Scientist: How does a small helical binder cover a stretch of leucines and phenylalanines while also satisfying the charged and polar side chains around it? The target is an HTH MarR-type domain-containing protein from Clostridia.

Target: MNGIEFLSDSAKLYQNTVMPVCKKYGLTYMEFSVLMFLYNNPQYNTAAQVVAMRHIAKSHVSVSVNSLMEKGLLSGEKCPDKRITRLSVTENGASVAKNGRAAQKEFAEILCGGFSARERETFLTLLNKMGANVADYFNVKRSGYSG

Starting minibinder: MTPRERLQQAVEDLKNSKNPFAAMFNVFKKADDLKKAGGPPEAHEVIMSLMNSDDKRIALSAALGGLLRGAVSGEPDDIIQQALEVAQRYSSRN

Predicted complex (target, then binder):
Amino acid sequence: MNGIEFLSDSAKLYQNTVMPVCKKYGLTYMEFSVLMFLYNNPQYNTAAQVVAMRHIAKSHVSVSVNSLMEKGLLSGEKCPDKRITRLSVTENGASVAKNGRAAQKEFAEILCGGFSARERETFLTLLNKMGANVADYFNVKRSGYSG
Amino acid sequence: MTPRERLQQAVEDLKNSKNPFAAMFNVFKKADDLKKAGGPPEAHEVIMSLMNSDDKRIALSAALGGLLRGAVSGEPDDIIQQALEVAQRYSSRN
């Protein structure tokens, strides 16, 4: 299995893991994605920021934001001086997002099945060691000047 | 160098590299260092930008690194979701 196949299969697993939450709360996958982004990233609170950060078509974000507001999961505050709407996740939206976080955690537990806590920590350590080795490679090439 | 400057250098090294997959390990290391130094939004923005790169090799390398690190951290976030959307973009199915 190559890296693209792994990513594609992981995407299917993720959708299967979060779809029960989507069905329970009447959300499309896109609406779920937008809600979770805003919930996880409160520093971003406009539709334009979602478009910029998620590489999603502006029309799809706009439809999803409007739908989430109609469902009472987002609220908007119009800022006339800035001509923008600031979005907030409502208390109901936060409740849905917490269930979404649980499903996202389940995805990670399935993907890392059979890993002990020690193996997870070791894996991250080894990835960071590889990062340091790459950094050392670039430093050696730059330090080859005797100057 | 500051943690921000080290991340910027790592991104530059990535862009000049013949092997973005390998160079991406250094980028993620420096992004992690910046998060620990109190710069989570900046590190996050750099990773998201790389996933949105027009260079397929950079985008897929960032997606794979983001998925692997996010999955084992125990607290997945939108980095994982974005990585999986990058996979959809370059999937042979669609």

Colleague: Nothing here is measured; structures and outcomes alike come from computational prediction.

Scientist: Take I80F+Q81Y. Binder Ile80 touches target Phe107, while Gln81 lies against Tyr14 and Arg54 and hydrogen-bonds to Ser33. Is the pair expected to enhance or reduce affinity?

Colleague: Expected to do neither, so the start stands. Phe80 adds target Leu111, but Tyr81 trades Ser33 and Arg54 for Gln104. Gains and losses may cancel.

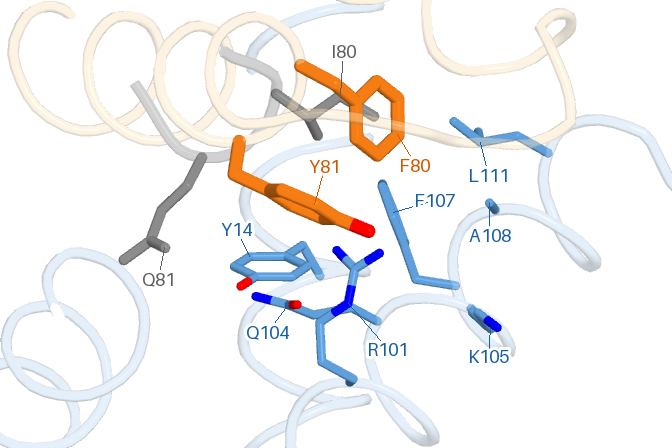
Q81Y and I80F near target Tyr14, Gln104, Phe107 and Leu111, with old side chains gray, new ones orange and target residues blue. Only one of the repeated predictions is pictured each time, with dashes for its possible hydrogen bonds; the description keeps to bonds found in a majority of the models.

Scientist: In binder helix 2, Asn26 rests on target Val134 and Ala135. Is N26S predicted to strengthen or weaken binding?

Colleague: Predicted to strengthen it, making this the best design so far. Serine keeps the same partners; perhaps a smaller polar group fits that nonpolar surface more easily.

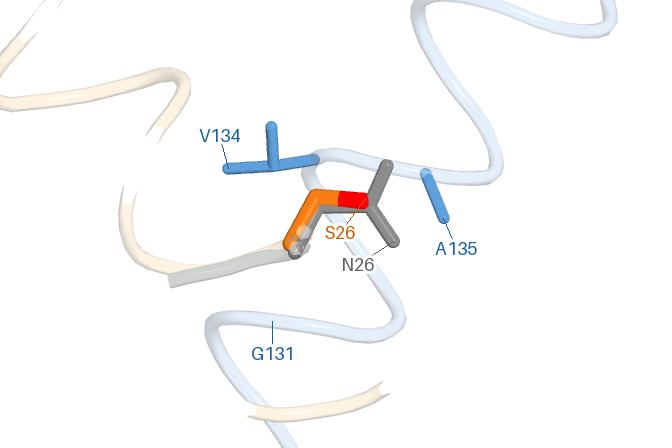
N26S beside target Gly131, Val134 and Ala135.

Scientist: Binder Leu64 contacts target Phe6 and Leu7, and Ser91 grazes Ser8. Is L64F+S91V a predicted gain or loss?

Colleague: Seemingly a loss. Phe64 finds no new partner, and although Val91 meets target Ile4 and Ser8, binder Ala63 leaves Leu7. Extra bulk may disturb the packing.

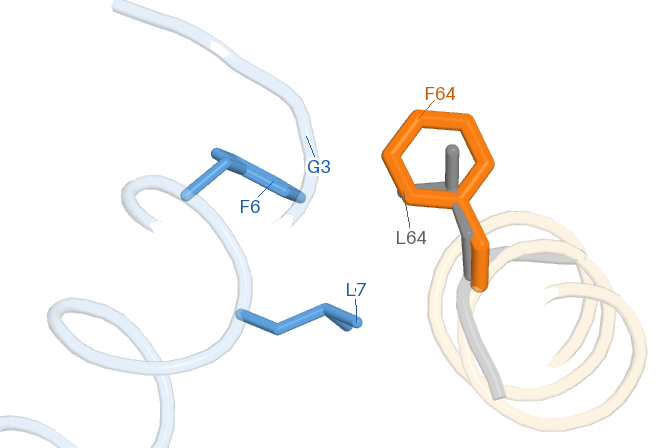
L64F with target Gly3, Phe6 and Leu7.

Scientist: Binder Arg69, in helix 4, lies along target Leu124 and Leu127 and hydrogen-bonds to Asn128. Good or bad for predicted binding: R69G?

Colleague: Very bad; the binder can no longer be placed reliably. Glycine removes both the aliphatic stem and the polar tip, and may also loosen the helix.

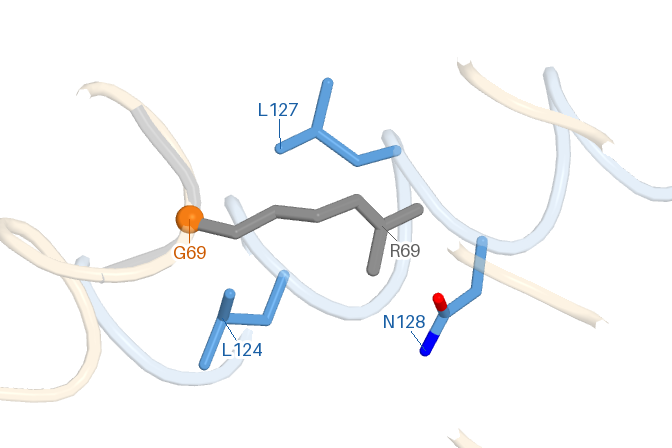
R69G near target Leu124, Leu127 and Asn128.

Scientist: Binder Lys29 touches target Asn128 and Gly131. Should K29M enhance or reduce affinity?

Colleague: It is expected to reduce it sharply. Methionine keeps only Gly131, and binder Ser26 slips off Ala135. The amide of Asn128 may prefer a neighbor with a polar end.

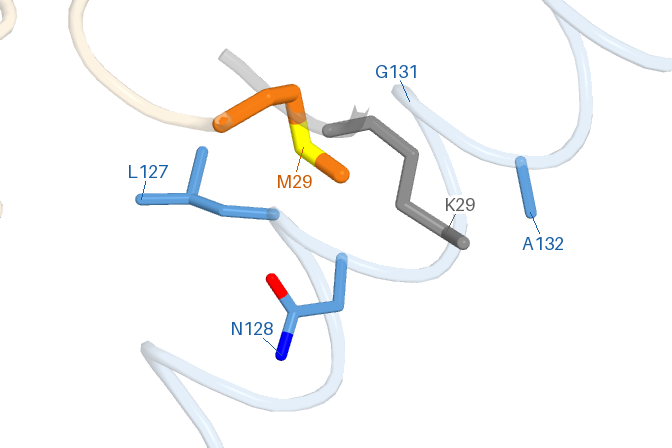
K29M facing target Asn128 and Gly131.

Scientist: Binder Phe25 covers target Leu127 and Met130, and Leu67 sits among Phe6, Leu7, Phe107 and Leu111. Does F25L+L67M strengthen or weaken binding?

Colleague: Neither; predicted binding stays about the same, and we keep N26S alone. Leu25 loses Leu127, and Met67 swaps Phe107 for Ser10. Both remain hydrophobic, which may suffice.

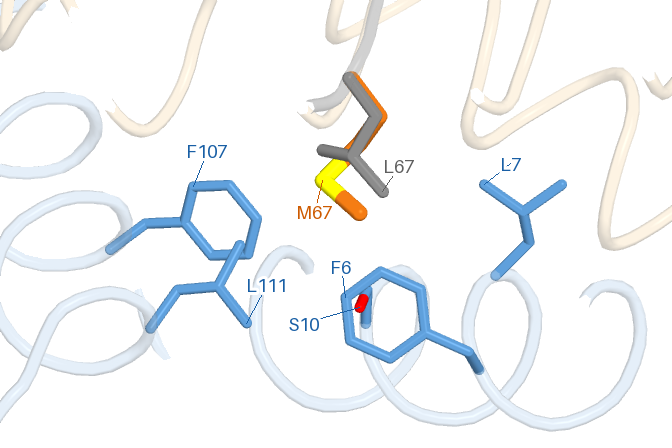
L67M among target Phe6, Leu7, Ser10, Phe107 and Leu111.

Scientist: Binder Ala71 only brushes target Ala108, Leu111, Cys112 and Arg120. Would you call A71L a gain or a loss?

Colleague: A heavy predicted loss, with no dependable bound arrangement. Those light contacts probably mark a gap too tight for leucine.

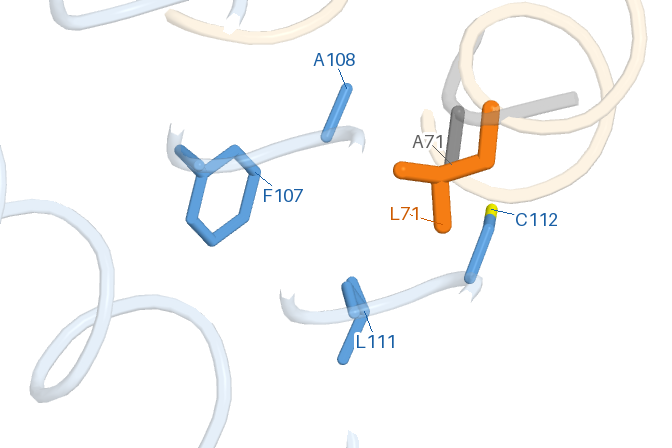
A71L near target Ala108, Leu111 and Cys112.

Scientist: Binder Asp13 touches target Phe138 and forms a salt bridge with Arg142, while Ile80 meets Phe107. Good or bad: D13F+I80G?

Colleague: Very bad, by prediction. Phe13 touches both partners but cannot form the salt bridge, and Gly80 makes no lasting contact. Either could be responsible.

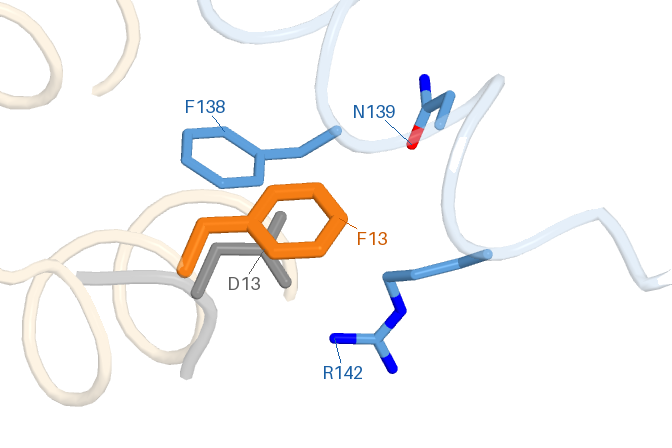
D13F beside target Phe138 and Arg142.

Scientist: What about K29Y+E85D? Binder Lys29 meets target Asn128 and Gly131; Glu85 hydrogen-bonds to Ser33 and pairs with Arg54. Enhancing or reducing?

Colleague: Expected to be enhancing, and both mutations join the best design so far. Binder Tyr29 keeps lysine's partners and adds Ala132, while Asp85 retains only the salt bridge. A polar-tipped ring may suit the flat surface at Gly131, though the credit cannot be divided.

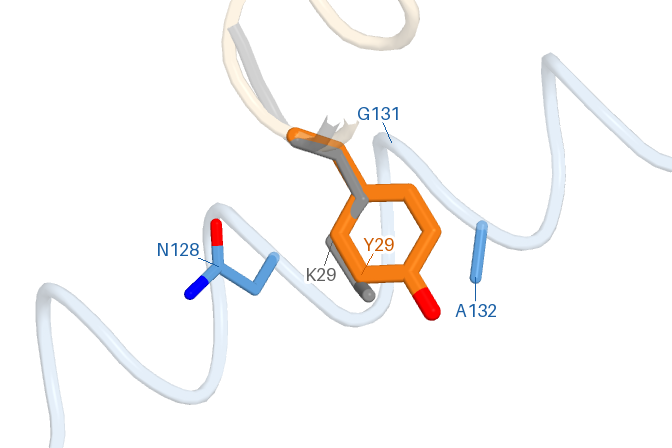
K29Y against target Asn128, Gly131 and Ala132.

Scientist: Binder Gly74, in a loop, skims target Lys105 and Arg120, and Arg89 leans on His55. Is G74P+R89A predicted to strengthen or weaken binding?

Colleague: Predicted to weaken it. Pro74 has no stable partner, Ala89 hardly reaches His55, and binder Asn52 loses that histidine too. A stiffer loop or an uncovered His55 could explain it.

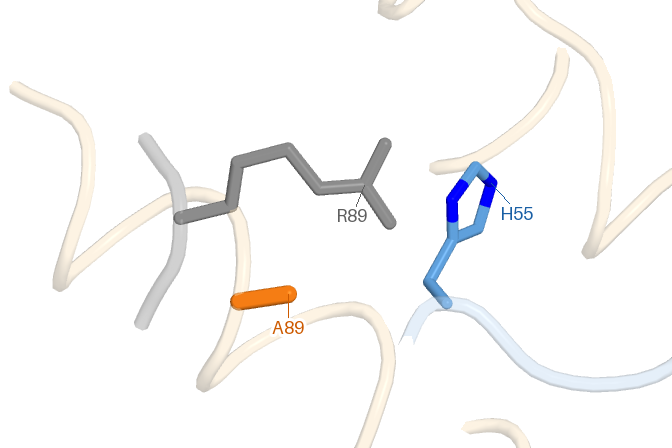
R89A next to target His55.

Scientist: Binder Asp33 has no persistent target contact, and Asp77, in helix 5, lightly touches Asn40 and Arg101. Is D33E+D77F a gain or a loss?

Colleague: Seemingly a predicted gain, so both carry forward. Phe77 spreads across target Arg101, Gln104, Lys105 and Ala108, partly replacing binder Pro76. Long polar side chains have carbon-rich stems that a ring can rest on. Glu33 stays disengaged, suggesting Phe77 matters more, but neither appears alone.

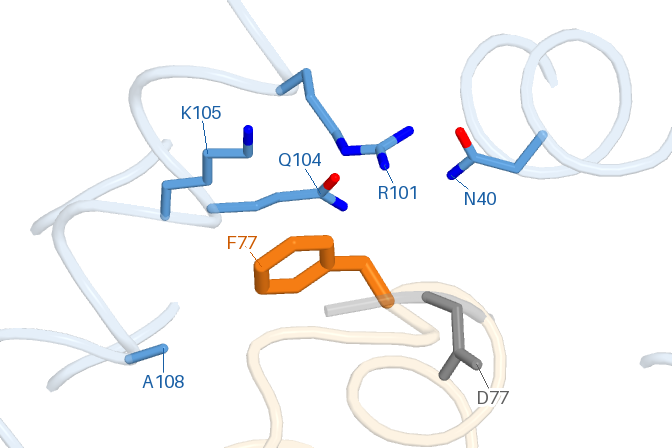
D77F with target Arg101, Gln104, Lys105 and Ala108.

Scientist: Binder Asp13 still meets target Phe138 and Arg142; Gln88 touches Ala11 and hydrogen-bonds to Gln15. Good or bad: D13F+Q88R?

Colleague: Predicted to be very bad. Phe13 contacts Phe138 and Val140 but leaves Arg142, and Arg88 bonds to the target's Tyr29 instead of Gln15. The missing salt bridge is again a suspect, though not the only one.

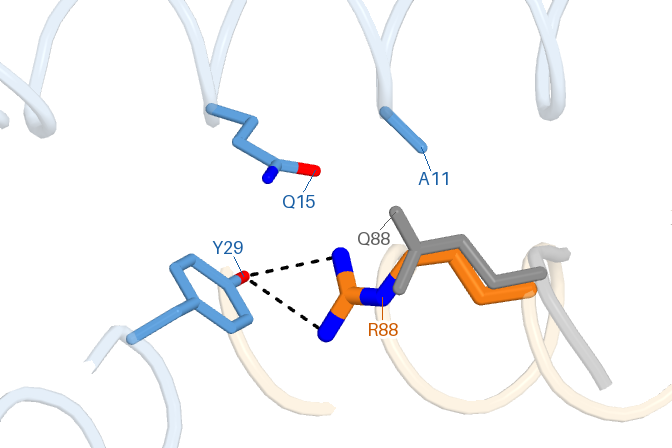
Q88R near target Ala11, Gln15 and Tyr29.

Scientist: Binder Phe21 has no regular target partner, and Pro41, in helix 3, grazes Tyr44. Would F21Y+P41Q enhance or reduce affinity?

Colleague: It is expected to do neither, and is not kept. Tyr21 stays out of contact. Gln41 hydrogen-bonds to target Gln43, but such a peripheral bond may offer little over water.

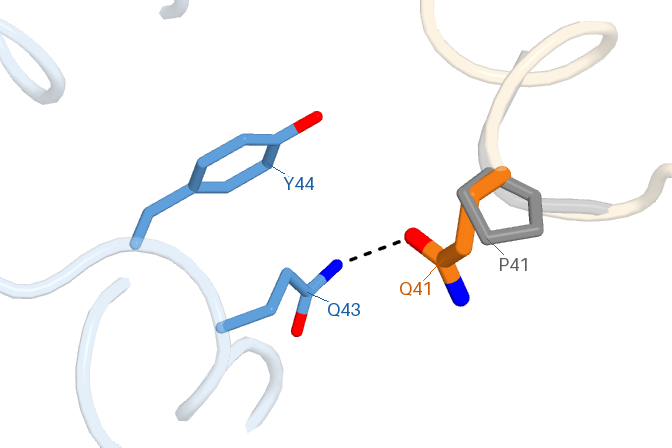
P41Q beside target Gln43 and Tyr44.

Scientist: And P41Q+L68I? Binder Pro41 brushes target Tyr44, and Leu68 touches Phe6. Stronger or weaker?

Colleague: Predicted binding hardly changes, so neither is adopted. Gln41 only skims the target, and Ile68 shifts from Phe6 to Phe123, plausibly an even exchange of aromatic partners.

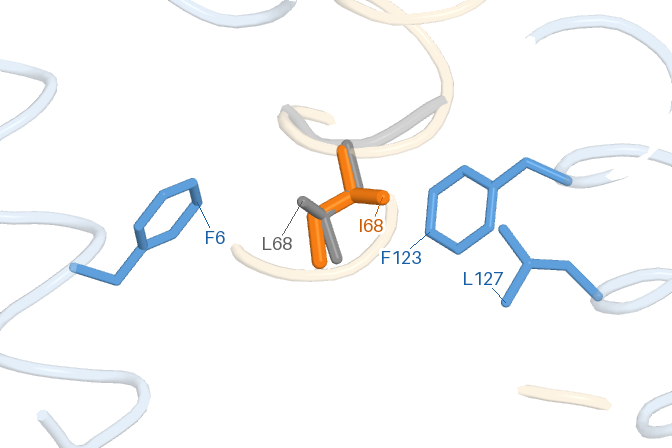
L68I with target Phe6, Phe123 and Leu127.

Scientist: In L68I+S91D, binder Leu68 again starts on target Phe6, with Ser91 just reaching Ser8. Gain or loss?

Colleague: Seemingly a wash in the prediction, and not retained. Ile68 again moves to Phe123. Asp91 hydrogen-bonds to Ser8, perhaps only repaying the cost of shedding water.

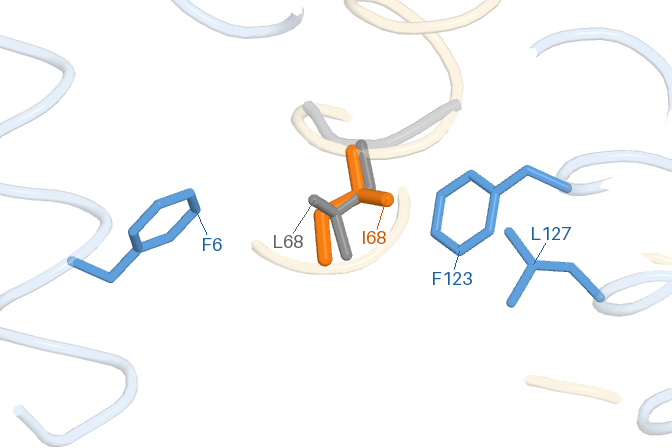
L68I near target Phe6 and Phe123.

Scientist: Binder Asp13 sits against target Phe138 and pairs with Arg142. Good or bad for predicted binding: D13E?

Colleague: Bad. Glutamate keeps the salt bridge, but both it and binder Ala23 lose Phe138. Charge alone seems insufficient; aspartate's shorter reach probably matters too.

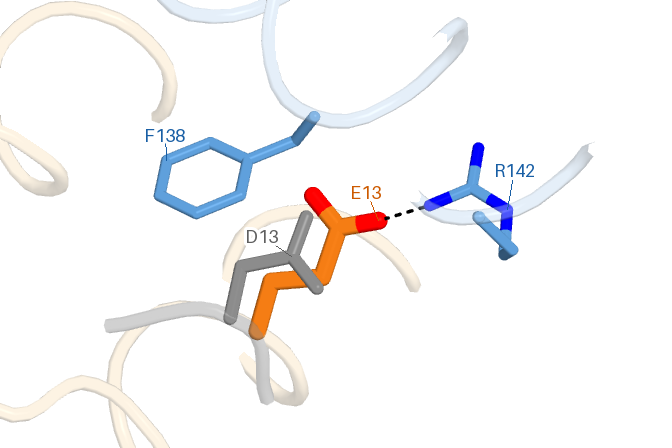
D13E facing target Phe138 and Arg142.

Scientist: Binder Gln81 now hydrogen-bonds to target Tyr14 and Ser33 and touches Arg54, while Ala83 grazes Leu7. Is Q81Y+A83I enhancing or reducing?

Colleague: Expected to be strongly reducing. Tyr81 merely touches Ser33, without the hydrogen bonds, and Ile83 gains nothing. Since Q81Y is tolerated alongside I80F in the starting design, the cause may be Ile83 or the changed context.

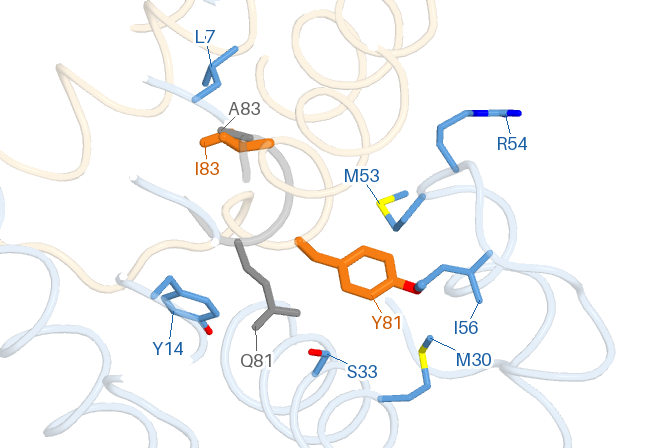
Q81Y and A83I among target Leu7, Tyr14, Ser33 and Arg54.

Scientist: Binder Pro41 has just that glancing contact with target Tyr44. Does P41Q alone strengthen or weaken binding?

Colleague: Neither; predicted binding is essentially unchanged, so proline stays. Glutamine only brushes target Gln43 and Tyr44, suggesting this edge contributes little.

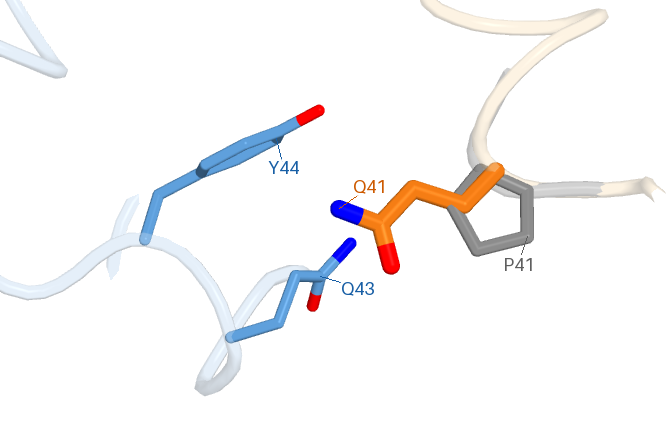
P41Q near target Gln43 and Tyr44.

Scientist: Which design comes out best overall?

Colleague: The one carrying N26S+K29Y+D33E+D77F+E85D. Its predicted binding is far better than the start's, with a confidently modelled interface.

Its sequence is: MTPRERLQQAVEDLKNSKNPFAAMFSVFYKADELKKAGGPPEAHEVIMSLMNSDDKRIALSAALGGLLRGAVSGEPFDIIQQALDVAQRYSSRN

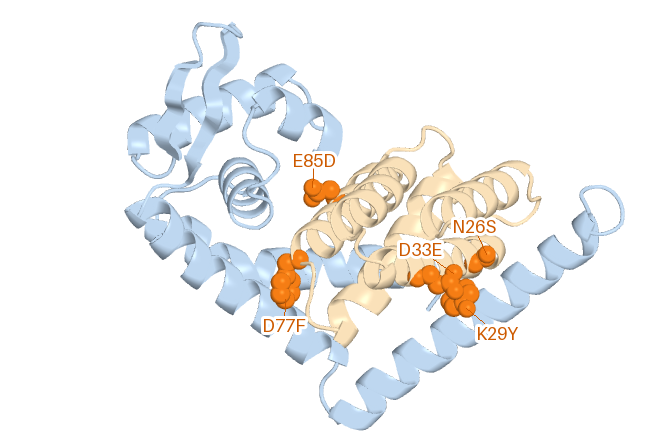
The final complex, with the target pale blue, the binder pale orange and side chains that differ from the start as orange spheres.

Scientist: So what does this target want from a binder?

Colleague: The predictions favor a hydrophobic center, with binder Leu64, Leu67, Leu68, Val72, Ile80 and Leu84 covering target Phe6, Leu7, Phe107, Leu111 and Phe123. Similar side chains appear tolerated at 67 and 68. Binder position 71 should stay small, and 69 suits arginine, spanning target Leu124, Leu127 and Asn128.

Around that center, they favor binder Ser26 against target Val134 and Ala135, and Asp13 against Phe138 and Arg142. With less certainty, because these come in pairs, they favor binder Tyr29 over target Gly131, Phe77 along the stems of Arg101 and Lys105, and Asp85 opposite Arg54. Binder Gln81 and Gln88 supply hydrogen bonds in the best model.

They argue against leucine at binder position 71, glycine at 69, methionine at 29 and longer side chains at 13, and offer little reward for extra hydrogen bonds at the rim.